How does a nanobody hold on to a surface that is both greasy and polar? Our site, on a YdhG-like domain-containing protein, mixes tyrosine rings and a methionine with small polar side chains and loop backbone. Covering it means displacing water, and buried polar groups need new partners.

Here is the target: MSSTFLTVDEYIDSLSGKAKANATIVRKIIKESAPDAEEGIFYNMPGYKLNGPLVYFASYEKHIGFYPTPSGIETFKRELAIYKSAKGSVQFPLSKPMPLKLISKIVKFRVKDNLRLRVSPS

And here is the starting nanobody: QVQLVESGGGLVQAGGSLRLSCAASRSISSDYPMGWYRQAPGKQRELVADIDGLGSAYYADSVKGRFTIARDNAKNTAYLQMNSLKPEDTAVYYCNAGDIFSGRSPLWGQGTQVTVSS

A model of the two together, with the target as the first chain:
């Protein structure tokens, strides 16, 4: 599979201004909230895996796209109600502060959810 | 099994326009990007543009302002409008899609040739 970026460092280095600052802090909060997750580039965007897909994010012209899967969106849909969202994705505008506490809560939930599913039925 | 079918390639003069389409054979979640890559002879495949189901679009610097990606979720189709084409846009254009939550490799189309003559 071909990709424009090999690492999340390269991805962030390609950004400037508000996009770079916000992507940097979003990356930091994800890594702090899921220290055991594997970081990489998937679908040409930063992604995190821990017992399967965990979360992804991407920097766009006017927002950060955040992809915490359907369970992450549904569980936090009240707190996400002020943002544009779909089944497994949400947009955080660059014109507003990144909701770092909410991102942390979602990532920690996703960790717990993935690890719960780690146990195979017997 | 989801299949991706590209169309809309061809030969065009510099300064011209083309519109590529990528249709998926069945419903695709709005949660993942559909994208266009291109590969010229002797070069690595590069991302041109992608778009998720909410309309979040990314463009390579080489095509910003000239290309527009759009997505019709009801038709499971992504479009790449290519304006102000240059000879350096000549390549095979590949559609890419997947389910980012499945952990599986993305799907690729078979490619459509775009040739821009000077």
């Amino acid at each position: 599979m071909s990709s424009t970026f090999l690492t999340v460092d390269e991805y962030i280095d390609s950004l400037s201004g508000k996009a770079k600052a916000n992507a940097t802090i979003v990356r930091k909060i994800i890594k702090e909230s899921a220290p055991d997750a594997e970081e990489g580039i998937f679908y040409n965007m930063p992604g995190y895996k821990l017992n399967g897909p965990l979360v992804y994010f991407a920097s766009y012209e006017k927002h950060i796209g955040f992809y915490p899967t359907p369970s992450g969106i549904e569980t936090f849909k009240r707190e996400l109600a002020i943002y544009k969202s779909a089944k497994g994705s949400v947009q955080f505008p660059l014109s507003k502060p990144m909701p770092l506490k909410l991102i942390s809560k979602i990532v920690k939930f996703r960790v717990k959810d993935n690890l719960r599913l780690r146990v195979s039925p017997s | 099994q989801v299949q991706l079918v590209e169309s809309g390639g061809g030969l065009v003069q510099a300064g011209g326009s083309l519109r590529l389409s990528c249709a998926a054979s069945r419903s695709i979640s709005s949660d993942y990007p559909m994208g266009w890559y291109r590969q010229a002879p002797g070069k690595q495949r590069e991302l041109v543009a992608d778009i998720d189901g909410l309309g979040s679009a990314y463009y390579a610097d080489s095509v910003k302002g000239r290309f527009t990606i759009a997505r019709d979720n009801a038709k499971n189709t992504a479009y790449l409008q290519m304006n102000s084409l240059k000879p350096e846009d000549t390549a095979v254009y590949y559609c890419n899609a997947g389910d980012i939550f499945s952990g599986r490799s993305p799907l690729w189309g078979q490619g459509t040739q775009v040739t821009v003559s000077s």

Numbering runs sequentially along each chain, with no antibody scheme. Every structure and outcome here comes from computer prediction, assessed at the interface, and none is measured.

## Tyrosine 58 to histidine

Following tyrosine 58 to histidine, in CDR2, this binder is predicted to bind more tightly than the starting design. The tyrosine packs against the target's Tyr60. Histidine keeps that contact and adds a hydrogen bond to the backbone of the target's Ser59, so a smaller ring with polar nitrogens seems to suit this spot. We carry it forward.

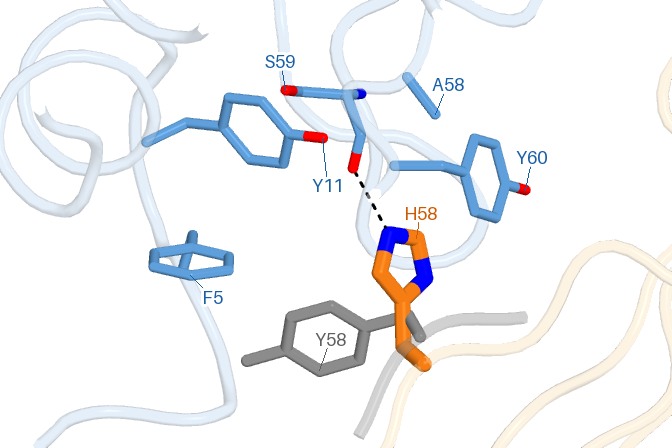
Tyrosine 58 to histidine beside the target's Ser59 and Tyr60, with the old side chain gray, the new one orange and target residues blue. These views use one predicted model apiece and draw its polar contacts as dashes; the discussion ignores those that don't recur across predictions.

## Glycine 98 to serine, isoleucine 100 to valine

By the model's reckoning, the CDR3 mutant with glycine 98 to serine and isoleucine 100 to valine binds about as well as the best design so far. Isoleucine lies against the target's Tyr43, Met45, Tyr56 and Tyr67, whereas the shorter valine makes no lasting contact. But serine hydrogen-bonds to the target's Tyr43, and the binder's Tyr32 now packs against those tyrosines, perhaps compensating. We keep neither mutation.

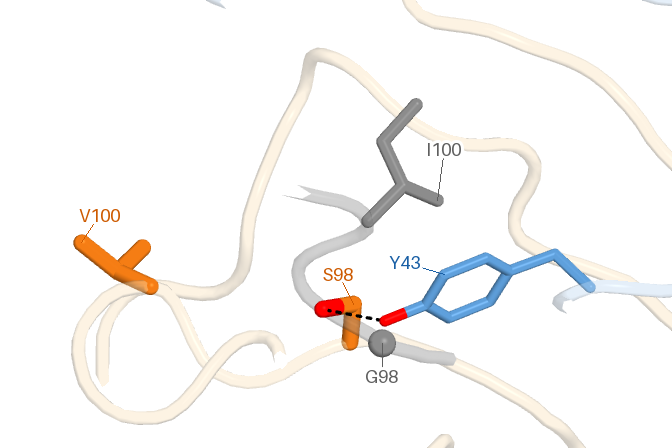
Glycine 98 to serine and isoleucine 100 to valine near the target's Tyr43, with the old binder laid onto the new pose.

## Leucine 54 to isoleucine

With leucine 54 to isoleucine, in CDR2, predicted binding weakens. Leucine rests on the target's Lys84, Ser85, Ala86 and Gln91, and isoleucine reaches only Ala86 and Gln91. They are equally large and similarly greasy, so branching nearer the backbone probably fits less well. Leucine stays.

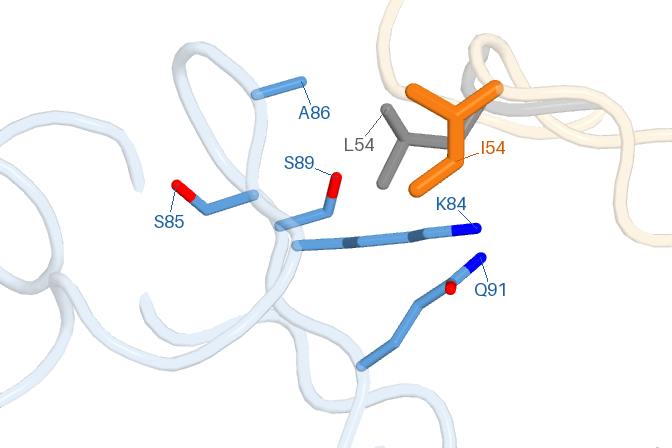
Leucine 54 to isoleucine beside the target's Lys84, Ser85, Ala86 and Gln91.

## Histidine 58 to tryptophan

Following histidine 58 to tryptophan, we expect much weaker binding. Histidine engages the target's Ser59 and Tyr60, but the mutant cannot be placed with confidence. The double ring may be too bulky, though we have no reliable contacts to check. Histidine stays.

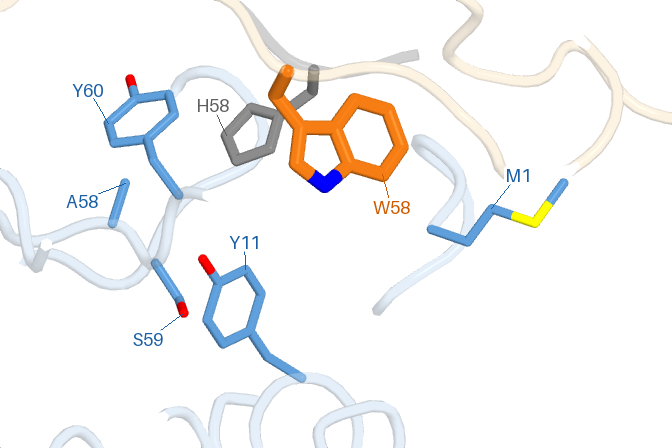
Histidine 58 to tryptophan near the target's Ala58, Ser59 and Tyr60.

## Arginine 104 to glutamate

The model rates arginine 104 to glutamate, in CDR3, about level with the best design so far. Both residues hydrogen-bond to the target's Tyr43 through their own backbone, which may be why reversing the charge matters so little. We retain arginine.

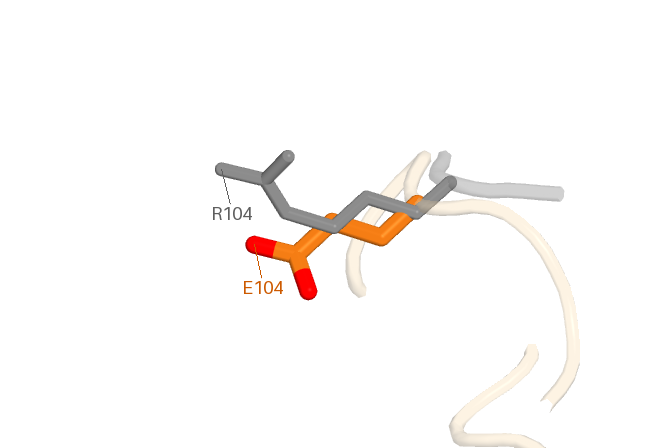
Arginine 104 to glutamate, with no target residue near enough to draw.

## Aspartate 52 to isoleucine, proline 106 to tyrosine

With aspartate 52 to isoleucine in CDR2 and proline 106 to tyrosine in CDR3, computed binding weakens sharply. Isoleucine gives up aspartate's hydrogen bond to the target's Tyr67, instead touching Met45 and bonding through its backbone to Tyr60. The new tyrosine, like the proline, packs on the target's Tyr43. The binder's Ser56 also loses its bond to the target's His63. Disrupted polar pairing is a plausible cause, but we cannot separate the mutations, and we drop both.

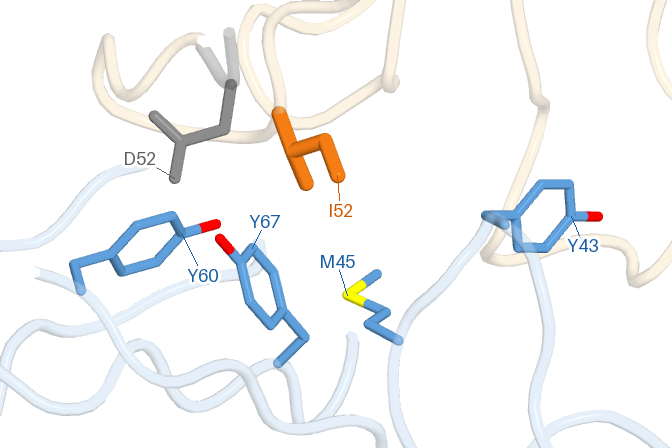
Aspartate 52 to isoleucine among the target's Tyr43, Met45, Tyr60 and Tyr67.

## Aspartate 31 to serine, arginine 104 to proline

Following aspartate 31 to serine in CDR1 and arginine 104 to proline, the binder is predicted to hold less tightly. Serine preserves aspartate's hydrogen bond to the backbone of the target's Gly88, but loses its packing on Lys87 and Gly88. Proline, which has no backbone NH and stiffens a loop, loses the bond to the target's Tyr43. Either could be responsible, and neither is kept.

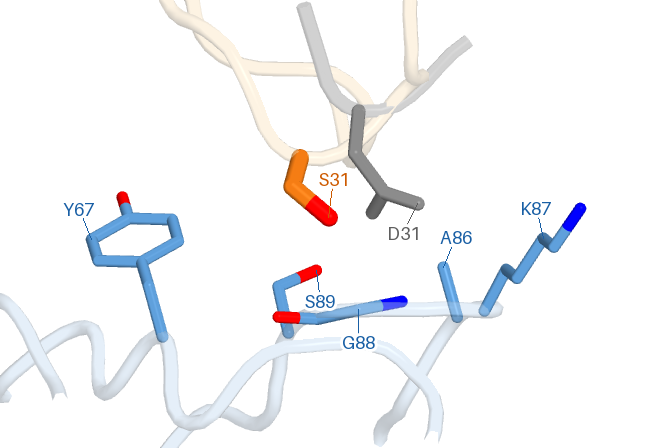
Aspartate 31 to serine beside the target's Lys87 and Gly88.

## Histidine 58 to tyrosine, proline 106 to threonine

By the model's reckoning, combining histidine 58 to tyrosine with proline 106 to threonine gives a far weaker binder. The restored tyrosine loses the target's Ser59 and Tyr60 and merely brushes Asn44, while threonine lets go of Tyr43. The reversal at 58 agrees with our earlier comparison, though threonine may add to the cost. We discard both.

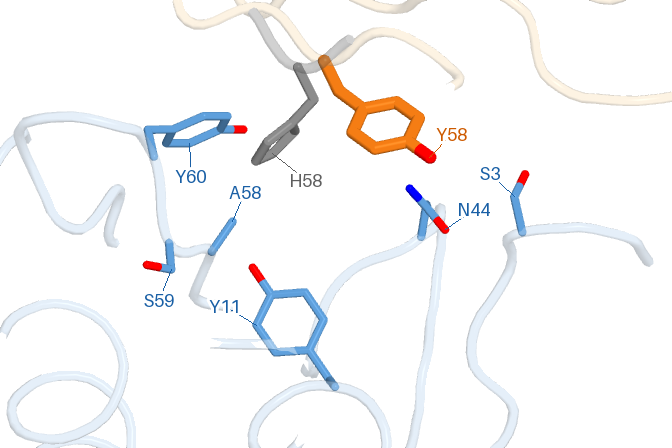
Histidine 58 to tyrosine near the target's Asn44, Ser59 and Tyr60.

## Aspartate 31 to asparagine, isoleucine 100 to methionine

With aspartate 31 to asparagine and isoleucine 100 to methionine, predicted binding improves. Asparagine loses the bond to the target's Gly88 and only grazes Pro70 and Gly88. Methionine keeps isoleucine's packing on the target's Tyr43, Met45, Tyr56 and Tyr67, and its backbone bond to Tyr56. The contacts don't explain the gain. A flexible sulfur-bearing chain may settle better among aromatic rings, or removing a charge may help. Both mutations go forward.

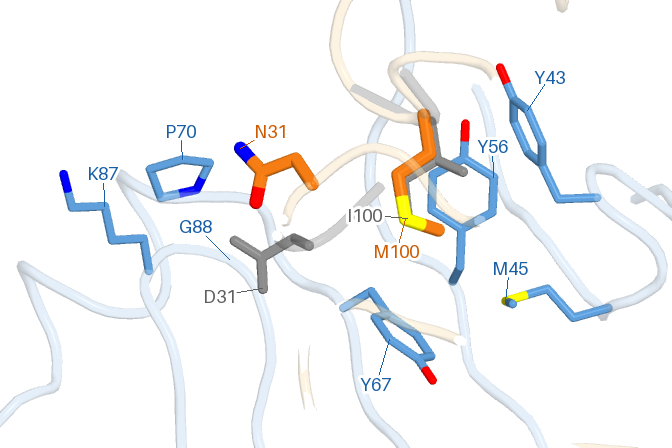
Aspartate 31 to asparagine and isoleucine 100 to methionine, with the target's Tyr43, Met45, Tyr56, Tyr67, Pro70 and Gly88.

## Aspartate 99 to glutamate, phenylalanine 101 to isoleucine

Following aspartate 99 to glutamate and phenylalanine 101 to isoleucine, both in CDR3, we expect looser binding. Position 99 keeps its backbone bond to the target's Tyr43. Phenylalanine spreads across the target's Tyr56, Tyr67, Thr69, Pro70 and Gly88, whereas isoleucine touches only Pro70. Losing that packing with nothing in return may be the cost, though glutamate could contribute. We keep neither.

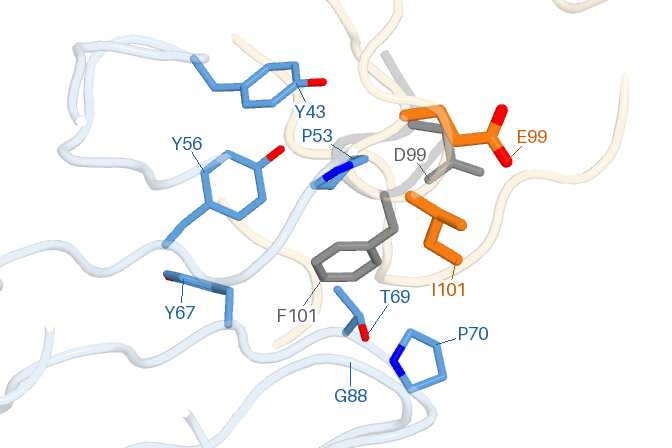
Aspartate 99 to glutamate and phenylalanine 101 to isoleucine, with the target's Tyr43, Tyr56, Tyr67 and Pro70.

## Leucine 54 to aspartate, alanine 57 to serine

The model rates the CDR2 mutant with leucine 54 to aspartate and alanine 57 to serine far below the best design so far, and finds no trustworthy arrangement for it. Alanine only skims the target's Tyr60, while leucine covers Lys84 through Ala86. Putting a charge in that packed position is the likelier culprit, but this remains a guess. Both are dropped.

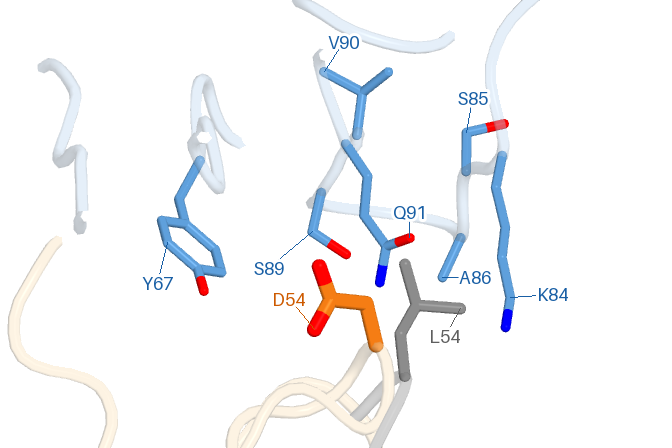
Leucine 54 to aspartate near the target's Lys84, Ala86 and Gln91, with the mutant laid onto the earlier design's pose.

## Leucine 54 to isoleucine, serine 56 to glycine

With leucine 54 to isoleucine and serine 56 to glycine, modelled binding falls steeply. This time isoleucine retains leucine's partners. Glycine, lacking a hydroxyl, gives up serine's hydrogen bonds to the target's His63 and Gln91 and its packing on Tyr60, and the binder's Asp52 loses the target's Tyr67. Isoleucine alone was predicted to cost less, in an earlier background, which suggests the serine matters. We keep neither mutation.

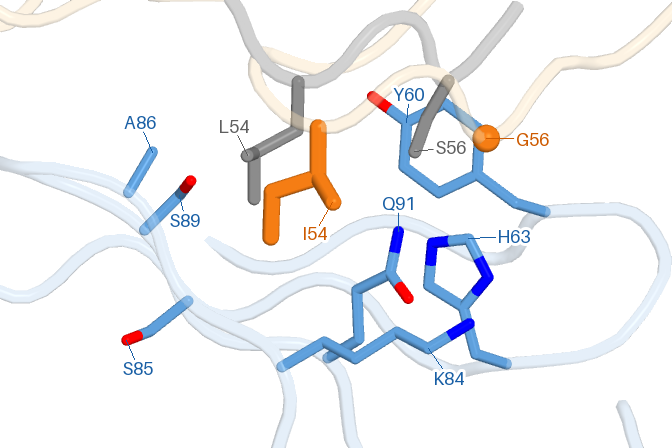
Leucine 54 to isoleucine and serine 56 to glycine, with the target's Tyr60, His63, Ala86 and Gln91.

## Serine 30 to threonine, proline 33 to isoleucine

Following serine 30 to threonine and proline 33 to isoleucine, both in CDR1, the binder is predicted to hold more tightly. Threonine just reaches the target's Ala86 and Lys87, where serine had no stable contact. Isoleucine packs on the target's Tyr43, as proline did. Extra nonpolar surface or a freer backbone might help, but the contacts barely change and cannot tell us. We carry both forward.

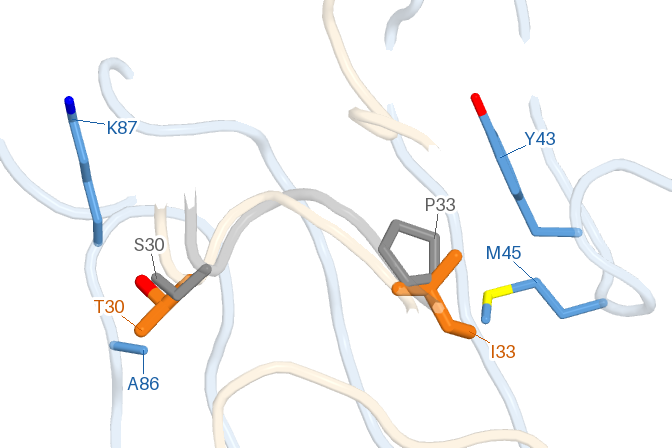
Serine 30 to threonine and proline 33 to isoleucine, with the target's Tyr43, Met45, Ala86 and Lys87.

## Asparagine 31 to serine, leucine 54 to aspartate

By the model's reckoning, asparagine 31 to serine with leucine 54 to aspartate makes a much weaker binder. Serine loses what was only a faint touch on the target. Aspartate hydrogen-bonds to the target's Ser89 and Gln91 but abandons Lys84, Ser85 and Ala86. Those bonds probably cannot repay the lost packing and the cost of stripping water from a charge. Neither mutation stays.

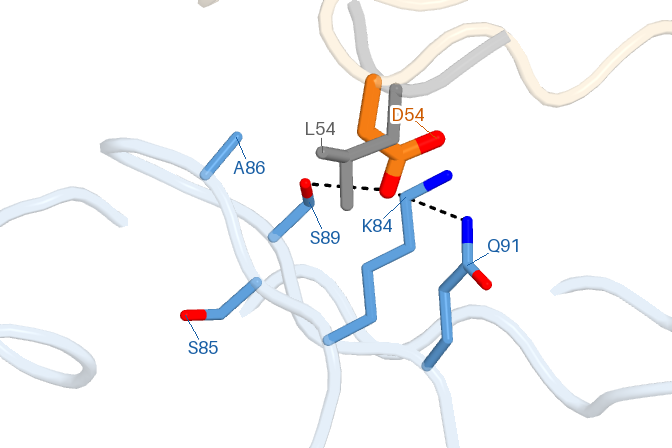
Leucine 54 to aspartate among the target's Lys84, Ser85, Ala86, Ser89 and Gln91.

## Serine 56 to aspartate, methionine 100 to isoleucine

With serine 56 to aspartate and methionine 100 to isoleucine, predicted binding weakens. Aspartate keeps serine's bonds to the target's His63 and Gln91. Isoleucine no longer reaches the target's Met45, and the binder's Ile33 and Asp99 both lose the target's Tyr43. That fits a preference for methionine, though the new charge could also be costly. We drop both.

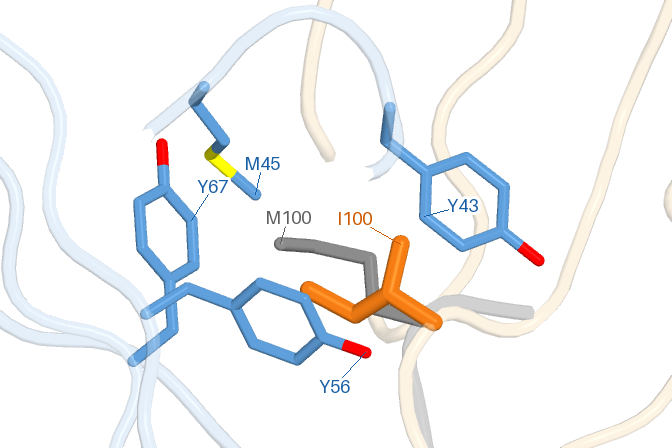
Methionine 100 to isoleucine among the target's Tyr43, Met45, Tyr56 and Tyr67.

## Asparagine 31 to arginine, leucine 54 to serine

Following asparagine 31 to arginine and leucine 54 to serine, we expect far looser binding. Arginine does more than asparagine, packing on the target's Pro70 and Lys87 and bonding backbone to backbone with Lys87. Serine hydrogen-bonds to the target's Gln91 but gives up leucine's packing. Again, polar bonds seem a poor exchange for that cover, although arginine is not tested alone. Neither is kept.

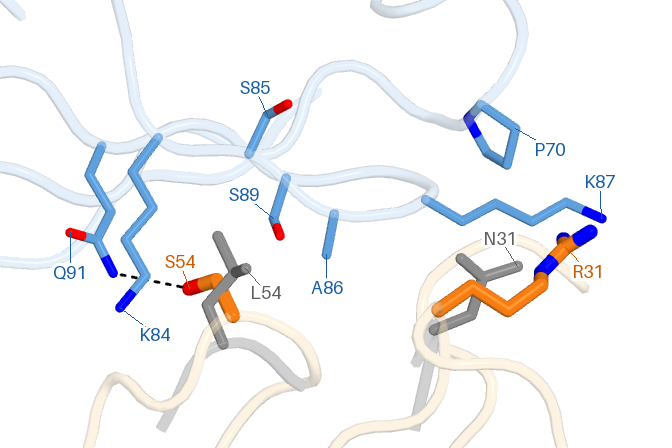
Asparagine 31 to arginine and leucine 54 to serine, with the target's Pro70, Ala86, Lys87 and Gln91.

## Phenylalanine 101 to threonine

The model rates phenylalanine 101 to threonine about equal to the best design so far. Of the ring's partners on the target, threonine keeps only Pro70. However, the binder's Asn31, Gly103 and Arg104 gain hydrogen bonds to the target's Gly88, Lys49 and Tyr43, respectively, while framework contacts with the target's Asn44 disappear. The new bonds may offset the losses, so the ring appears replaceable here. With no predicted gain, we retain phenylalanine.

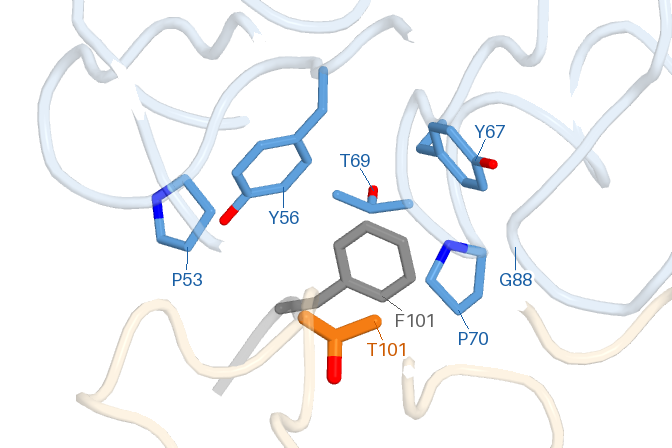
Phenylalanine 101 to threonine beside the target's Tyr56, Tyr67, Thr69 and Pro70.

## What this target asks of a binder

The best design overall carries serine 30 to threonine, aspartate 31 to asparagine, proline 33 to isoleucine, tyrosine 58 to histidine and isoleucine 100 to methionine. It is predicted to bind far better than the start, with a confidently modelled interface.

Its sequence is: QVQLVESGGGLVQAGGSLRLSCAASRSISTNYIMGWYRQAPGKQRELVADIDGLGSAHYADSVKGRFTIARDNAKNTAYLQMNSLKPEDTAVYYCNAGDMFSGRSPLWGQGTQVTVSS

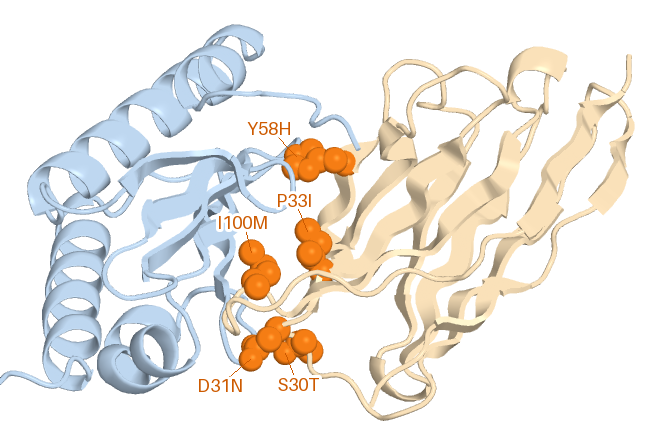
The final complex, with the target pale blue, the binder pale orange and side chains that differ from the start as orange spheres.

In CDR2, the predictions favor leucine at 54 against the target's Lys84 through Ala86, and histidine at 58, pairing a compact ring on the target's Tyr60 with a bond to its Ser59 backbone. With less direct evidence, they favor small hydrogen-bonding side chains nearby: the binder's Asp52 for the target's Tyr67, and its Ser56 for the target's His63 and Gln91.

Over the target's tyrosines and Met45, they favor nonpolar cover from the binder's Met100 and Ile33, though each arrived with another mutation. The binder's Phe101 packs broadly yet can give way to threonine, and position 104 tolerates either charge.

The predictions argue against larger rings at 58, against polar side chains or isoleucine at 54, and against removing the hydrogen-bonding groups at 52 and 56. They favor keeping a side chain's packing when adding a hydrogen bond, as histidine does at 58.